How could a binder grip a patch made largely of greasy side chains while also satisfying the polar groups scattered among them? That was the problem posed by DhaM from Kallipyga, the phosphoryl donor subunit of dihydroxyacetone kinase. Its mostly helical site mixed methionine, valine and leucine, which favor close packing, with glutamine amides and backbone groups, which need hydrogen-bond partners once water is excluded. The binder was a nanobody, numbered here sequentially along its chain. All structures and effects on binding were computed, and none was measured.

Target sequence, possibly one domain of the protein: MVEFLILSHSKNLAQGVKELAEQMAPDVPIQAIGGDSEGNLGSDGEKIIQAISQAGPEGLFVLFDMGSSMMNAQMALEMADPEVQDRVFLADLPLVEGAVQTAVMAQGGDDFQALKAYAQENKAGKLF

Starting nanobody: EVQLVESGGGLVQAGGSLRLSCVASGIDLNFHAAAWYRQPPGNERDWVATILGETTAYADSVKGRFTVSRDNAKNTLYLQMNSLEPEDTATYYCWDFFYDIWGQGTLVTVSS

This is the structural model for those sequences.
């Protein structure tokens, strides 16, 4: 099953989005990374890099609240082996609606390529 | 006031079928994002099925036997339950995501 990563500068926002998606798609594995290592507004770059490097063979679908929230994920991907790059997708979707929709799709049996296709057709425009 | 009302529960023999209905009152609710849950006697409430737009998902225990659907013209969410087993005995609840409201439940009893 596709794995999910929710990124935000806010710990509470990342966790809240995870909780909403789990209400509709309870078996989908979702990790929320928000705030710095102390839980304050910010980013935990080491935790994000580790999550990216540990992407499983089914793929890691990454959602974020703003472009800046995924900068550490972009850097980790650019430095990663090609196989990791192929298993991770940074989705340009509205965070809340996109997370819930794609998690329900994954719960229903859609694979990583189907989720990527959905994201490409429904871009929010948060990336250049 | 917005309320959800489930119906269609009852006593059925194993192998039988039932269709549950959930009707919204107080507002025209399309059930774009909704789910069915069930609570077996003496147990916690368990997720059964989700509908979100055209996408559906099911718990492993009901996959292939249960179908969630909606009829926007009737403001109604459905759960078609086929090949019922005694383990399906529970109170079934509908839930709407956008209003975060639950129905009162409808009891399904499956006898062997």
């Amino acid at each position: 099953m596709v794995e999910f990563l929710i990124l935000s500068h806010s710990k509470n926002l990342a966790q809240g989005v995870k909780e909403l998606a789990e209400q509709m798609a309870p078996d989908v594995p979702i990790q929320a990374i928000g705030g710095d290592s102390e839980g304050n507004l910010g980013s935990d770059g080491e935790k994000i890099i580790q999550a990216i490097s540990q992407a499983g063979p089914e793929g890691l679908f990454v959602l974020f609240d703003m472009g800046s929230s995924m900068m550490n994920a972009q850097m980790a991907l650019e430095m990663a082996d090609p196989e990791v790059q192929d298993r991770v997708f940074l989705a340009d979707l509205p965070l809340v609606e996109g997370a819930v929709q794609t998690a329900v799709m994954a719960q229903g049996g859609d694979d990583f390529q189907a989720l990527k296709a959905y994201a490409q057709e429904n871009k929010a425009g948060k990336l250049f | 006031e917005v309320q959800l009302v489930e119906s269609g529960g009852g006593l059925v023999q194993a192998g039988g079928s039932l269709r549950l209905s959930c009707v919204a009152s107080g507002i025209d609710l399309n059930f774009h994002a909704a789910a069915w849950y069930r609570q077996p006697p003496g147990n916690e409430r368990d997720w059964v099925a989700t509908i979100l737009g055209e996408t559906t998902a099911y718990a492993d225990s009901v996959k292939g036997r249960f179908t969630v659907s909606r009829d926007n013209a009737k403001n109604t969410l459905y759960l078609q339950m086929n090949s019922l087993e005694p383990e399906d005995t529970a109170t079934y609840y509908c839930w709407d995501f956008f209003y975060d409201i639950w129905g009162q439940g409808t009891l399904v009893t499956v006898s062997s």

In the starting model, the nanobody's framework supplied Y37, hydrogen-bonded to the backbone of target Q23, and W47, resting against target P26 and Q107. Binder A33 in CDR1 and W95 and F97 in CDR3 gathered around target M24. CDR2 reached from there to the target helix bearing V100, Q101, V104, M105 and Q107. Every swap below was made in the nanobody.

## Round 1: L52→N

The L52→N variant was predicted to bind far less avidly than the starting design. In CDR2, leucine had lain against target V100, Q101 and V104, and with asparagine no reliable binding geometry emerged. With these neighbors, a polar amide apparently could not make up for the lost hydrocarbon contact.

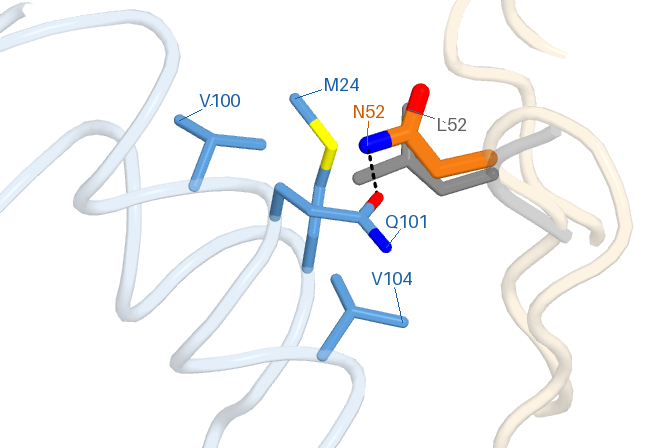
L52→N near target M24, V100, Q101 and V104, with the old side chain in gray, the new one in orange and target residues in blue. These views use one predicted model apiece and draw its polar contacts as dashes; the text goes by what most predictions agree on, which may be fewer bonds.

## Round 2: A57→T and W95→L

Per the model, A57→T with W95→L sent binding sharply downward, leaving no dependable pose. A57 in CDR2 had touched target Q107, while the broad ring of W95 had covered target Q23 and M24. One swap added bulk and the other removed it, and this round could not separate their effects.

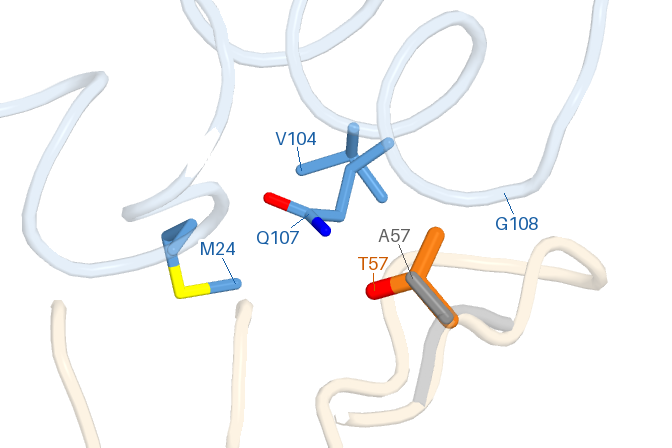
A57→T near target M24, V104, Q107 and G108, with the variant laid onto the earlier design's pose.

## Round 3: A33→I and A57→N

I'd call A33→I with A57→N a heavy loser for predicted binding. The two alanines had set their methyl groups against target M24 and Q107, respectively. With both enlarged, the nanobody could not be placed with confidence, perhaps because one or both sites lacked room.

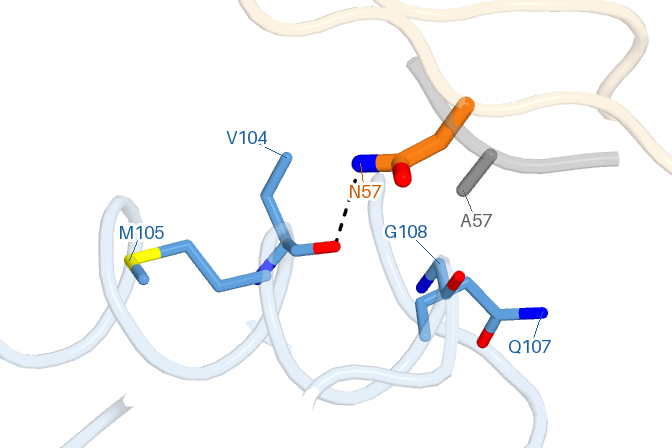
A57→N near target V104, M105, Q107 and G108.

## Round 4: T55→V and F98→D

The variant with T55→V and F98→D was expected to bind far more weakly than the starting design, and its placement was uncertain. T55 in CDR2 had hydrogen-bonded to target Q101 and nestled against V104 and M105; F98 in CDR3 had no lasting target contact. Valine kept threonine's shape but lacked its hydroxyl, a plausible cause, though the new charge at 98 might also have mattered.

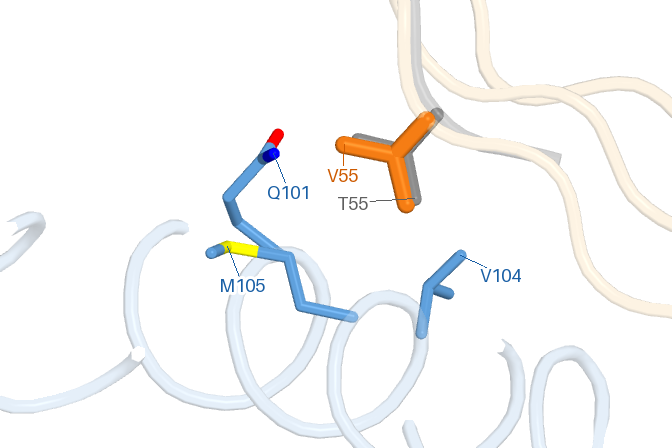
T55→V near target Q101, V104 and M105.

## Round 5: T50→Y and W95→Y

Modelled binding fell steeply after T50→Y and W95→Y. T50 in CDR2 had hydrogen-bonded to the backbone of target M24 and touched both M24 and V104, while W95 had lain over target Q23 and M24. No credible pose remained. Tyrosine probably held its hydroxyl too far out to replace threonine's, but the smaller ring at 95 could have shared the blame.

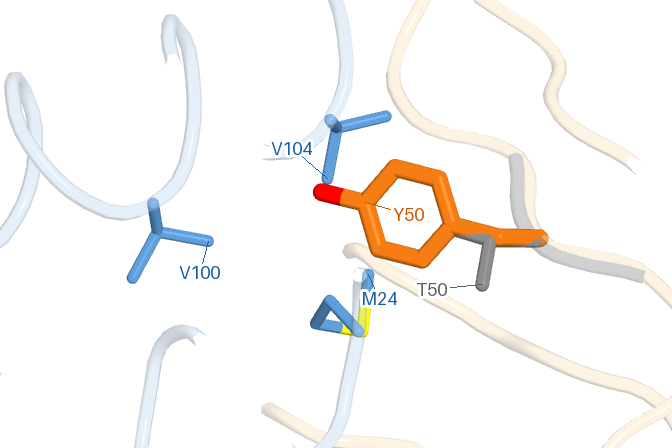
T50→Y near target M24, V100 and V104, with the variant laid onto the earlier design's pose.

## Round 6: A57→T

I'd rate A57→T alone a severe predicted loss. Alanine's contact with target Q107 gave way to an unsettled complex, suggesting that a branched side chain did not fit here. This swap was enough to account for round 2, which left the effect of W95→L unknown.

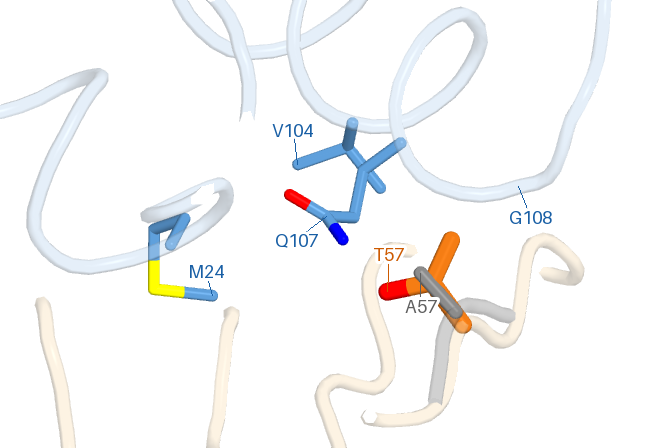
A57→T near target M24, V104, Q107 and G108.

## Round 7: T55→M

The T55→M variant was predicted to bind much less avidly than the starting design, with no trustworthy pose. Methionine might have seemed a good match for target V104 and M105, but it was longer than threonine and could not reproduce the hydroxyl's bond to target Q101.

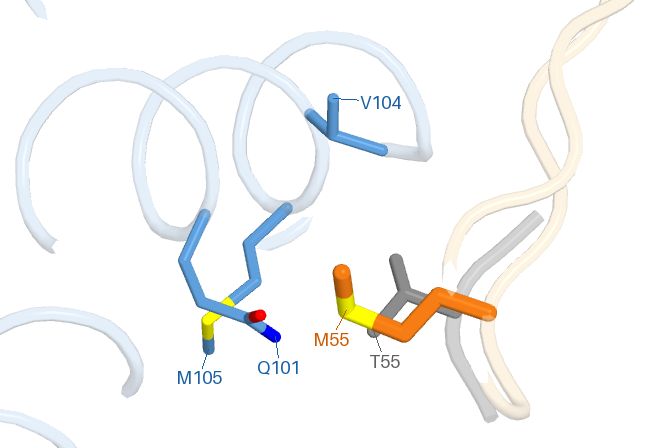
T55→M near target Q101, V104 and M105.

## Round 8: T50→S

Per the model, T50→S moved binding upward, and this became the best design so far. Serine kept the hydrogen bond to the backbone of target M24 and still leaned on that residue. The contact with target V104 disappeared, while binder F97 gained one with target V100. Removing a methyl group may have let the surfaces settle together while preserving the useful hydroxyl.

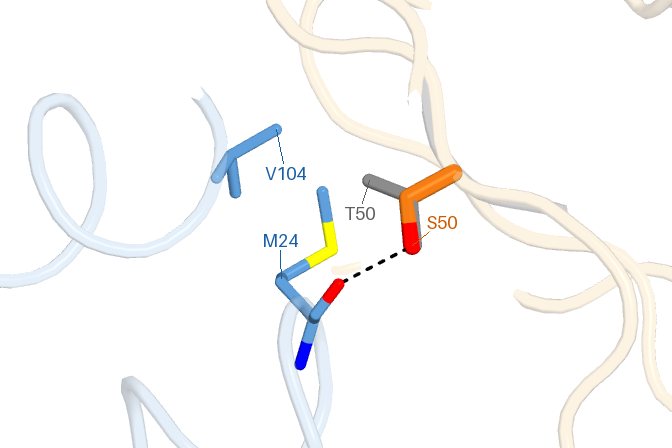
T50→S near target M24 and V104.

## Round 9: I51→T

I'd call I51→T a loser for predicted binding, so it was dropped. Both isoleucine and threonine at this CDR2 position only grazed target M24, and the contacts did not explain the decline. Isoleucine may have helped support the loop from within.

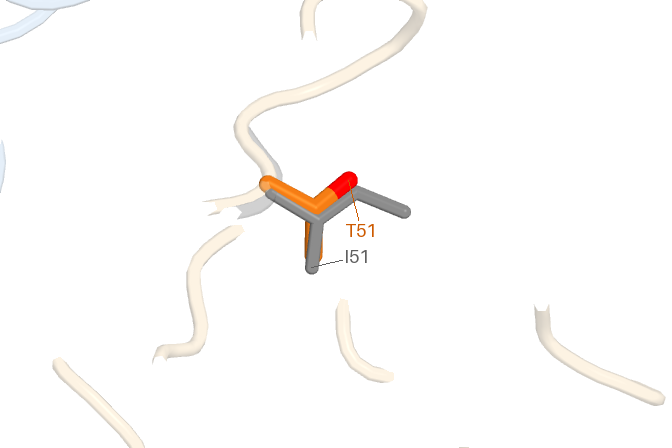
I51→T, with no target residue close enough to be drawn.

## Round 10: T55→P

The T55→P variant was expected to bind far less tightly than the best design so far. Threonine's hydrogen bond to target Q101 and its packing against V104 and M105 gave way to an unreliable pose. Proline offered no hydroxyl, and its ring may also have forced the CDR2 backbone out of shape.

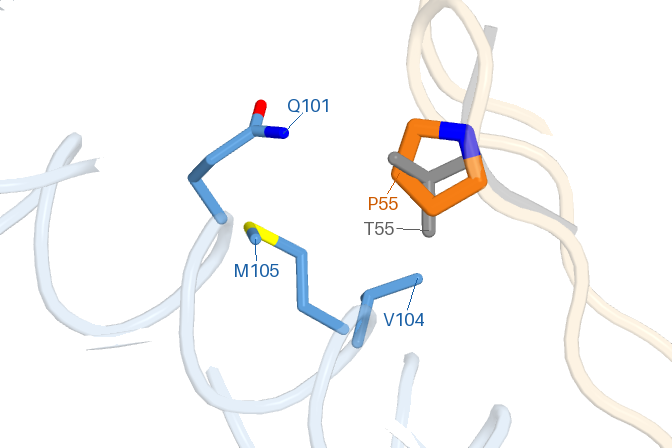
T55→P near target Q101, V104 and M105.

## Round 11: T55→S

After T55→S, computed binding moved neither up nor down to any real degree, and threonine stayed. Serine retained the hydrogen bond to target Q101 but gave up the contacts with V104 and M105. Set beside valine, methionine and proline, this suggested that a small side chain with a hydroxyl mattered more here than hydrophobic packing.

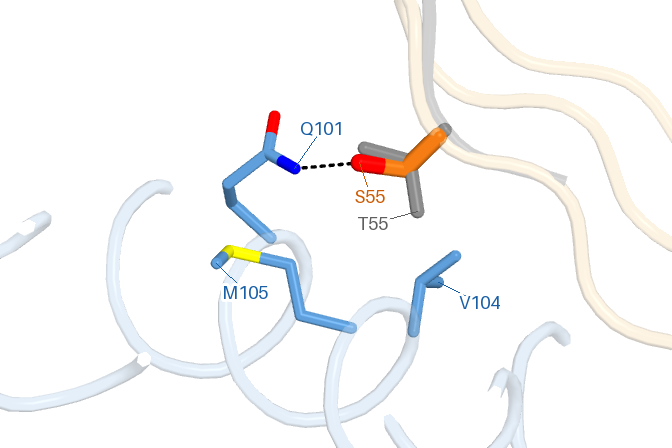
T55→S near target Q101, V104 and M105.

## Round 12: A34→K and A57→V

I'd judge A34→K with A57→V a major predicted setback, and no convincing complex formed. A34 in CDR1 had scarcely reached target M24, while A57 had rested on target Q107. Valine was branched like the threonine tried at 57, so crowding was plausible, but the long, charged lysine could also have disturbed the nanobody.

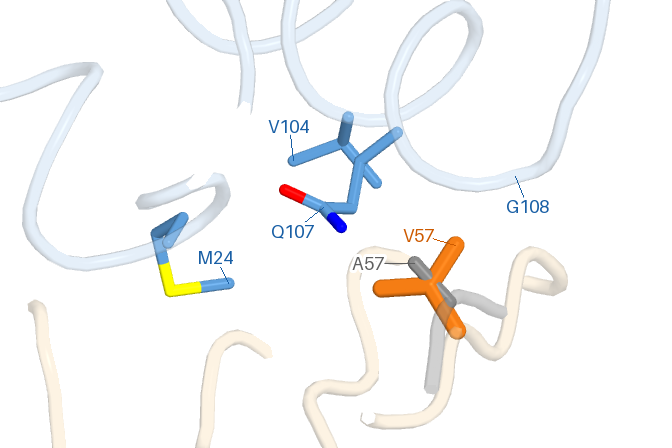
A57→V near target M24, V104, Q107 and G108.

## Round 13: L52→D and A57→G

The variant with L52→D and A57→G was predicted to bind far less avidly than the best design so far, and its pose was unresolved. Aspartate put a charge where leucine had met target V100, Q101 and V104, and glycine removed the methyl that had met target Q107. Either burying that charge or loosening CDR2 could have been costly.

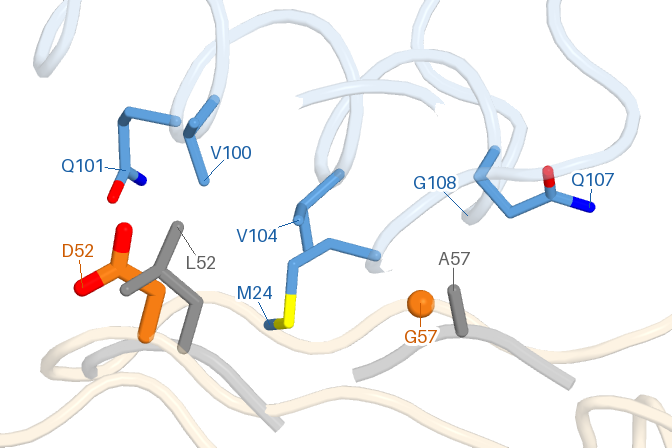
L52→D and A57→G near target M24, V100, Q101, V104, Q107 and G108.

## Round 14: H32→D

Per the model, H32→D left binding about where it was, and the swap was not kept. Neither side chain at this CDR1 position made a steady contact with the target, which probably explained why a negative charge was tolerated.

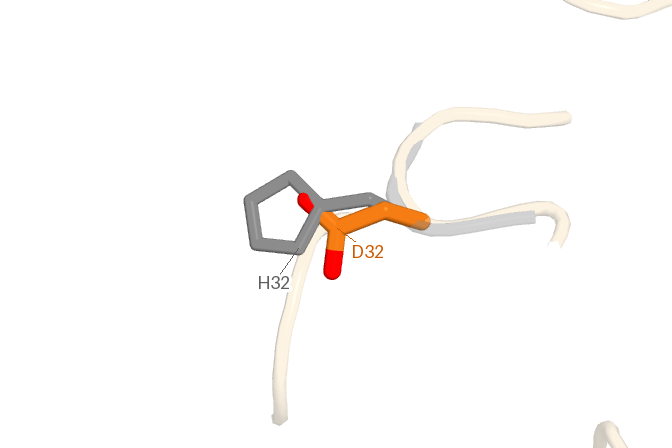
H32→D, with no target residue close enough to be drawn.

## Round 15: L52→Y and A57→S

I'd count L52→Y with A57→S as a predicted loss against the best design so far. Tyrosine kept leucine's contacts with target V100, Q101 and V104 and added M24, while serine still touched target Q107. The contacts gave no clear reason for the drop, and neither swap could be singled out. Touching more of the target did not guarantee a better fit.

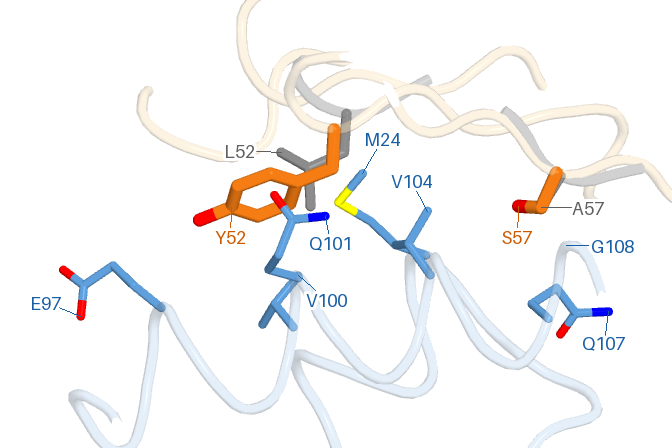
L52→Y and A57→S near target M24, E97, V100, Q101, V104, Q107 and G108.

## Round 16: A33→G

The A33→G variant was predicted to bind more avidly than the best design so far, and it took that place, carrying S50 along. By this stage A33 only brushed target M24, and glycine did the same. The contacts therefore left the gain unexplained, although extra room or backbone freedom in CDR1 might have helped.

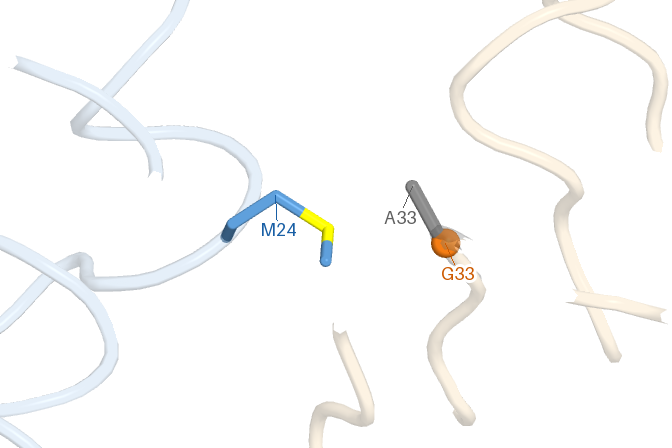
A33→G near target M24.

## Round 17: L52→N and F97→L

Modelled binding rose sharply after L52→N and F97→L, and both were kept. Where L52 had packed against target V100, Q101 and V104, asparagine hydrogen-bonded to Q101 and lay against M24. In CDR3, F97 had touched target M24 and V100, whereas leucine met target L20.

The same L52→N swap had fared very badly in round 1, but here it was accompanied by G33, S50 and L97. Those smaller neighbors may have let the amide reach its partner. F97→L was never tried alone, so the credit belonged to the combination.

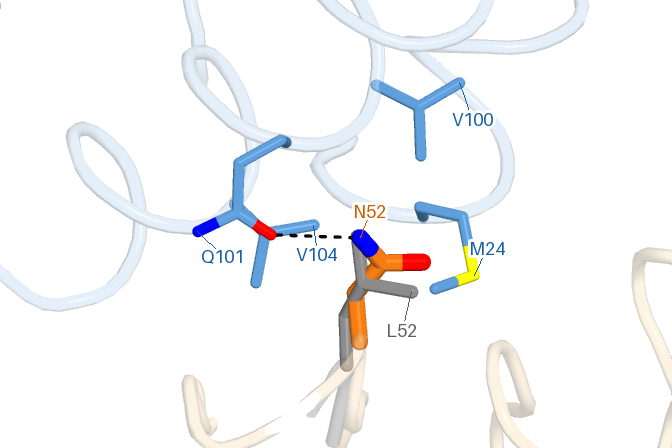
L52→N near target M24, V100, Q101 and V104.

## The resulting design and its interface

The best design overall carried A33→G, T50→S, L52→N and F97→L. It had a confidently modelled interface and was predicted to bind far better than the starting nanobody.

Final nanobody: EVQLVESGGGLVQAGGSLRLSCVASGIDLNFHGAAWYRQPPGNERDWVASINGETTAYADSVKGRFTVSRDNAKNTLYLQMNSLEPEDTATYYCWDLFYDIWGQGTLVTVSS

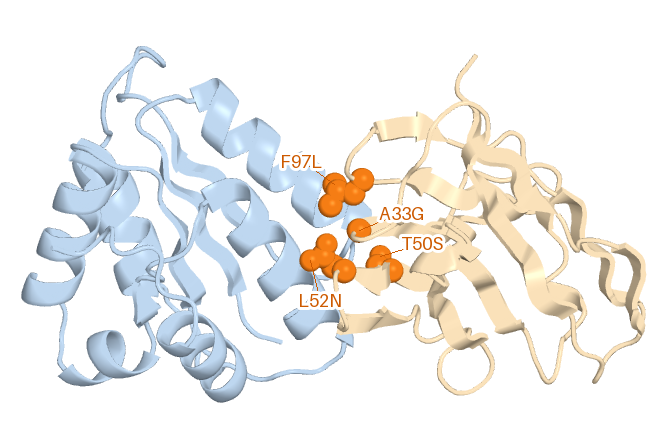
The whole final complex, with the target in pale blue, the binder in pale orange and the side chains that differ from the start as orange spheres.

The predictions favored a close fit around target M24, with short polar side chains placed where they could hydrogen-bond. Binder position 50 did best with serine, bonded to the M24 backbone. Position 55 called for threonine or serine, bonded to target Q101. Asparagine at 52 also engaged Q101, but was favored only in the company of G33, S50 and L97.

Nonpolar contacts completed the interface, with binder L97 against target L20, W95 over target Q23 and M24, and the small A57 against target Q107. Framework Y37 bonded to the backbone of target Q23, and W47 covered target P26 and Q107. Those two were never varied, and W95 was never changed alone, so their requirements remained open.

The predictions argued against branching at 57, losing the hydroxyl at 55 and putting threonine at 51. Bulk at 33 or 50 and charge at 34, 52 or 98 also deserved caution, although each appeared only in paired swaps. Overall, they favored compact side chains with well-placed hydrogen bonds, each judged together with its neighbors.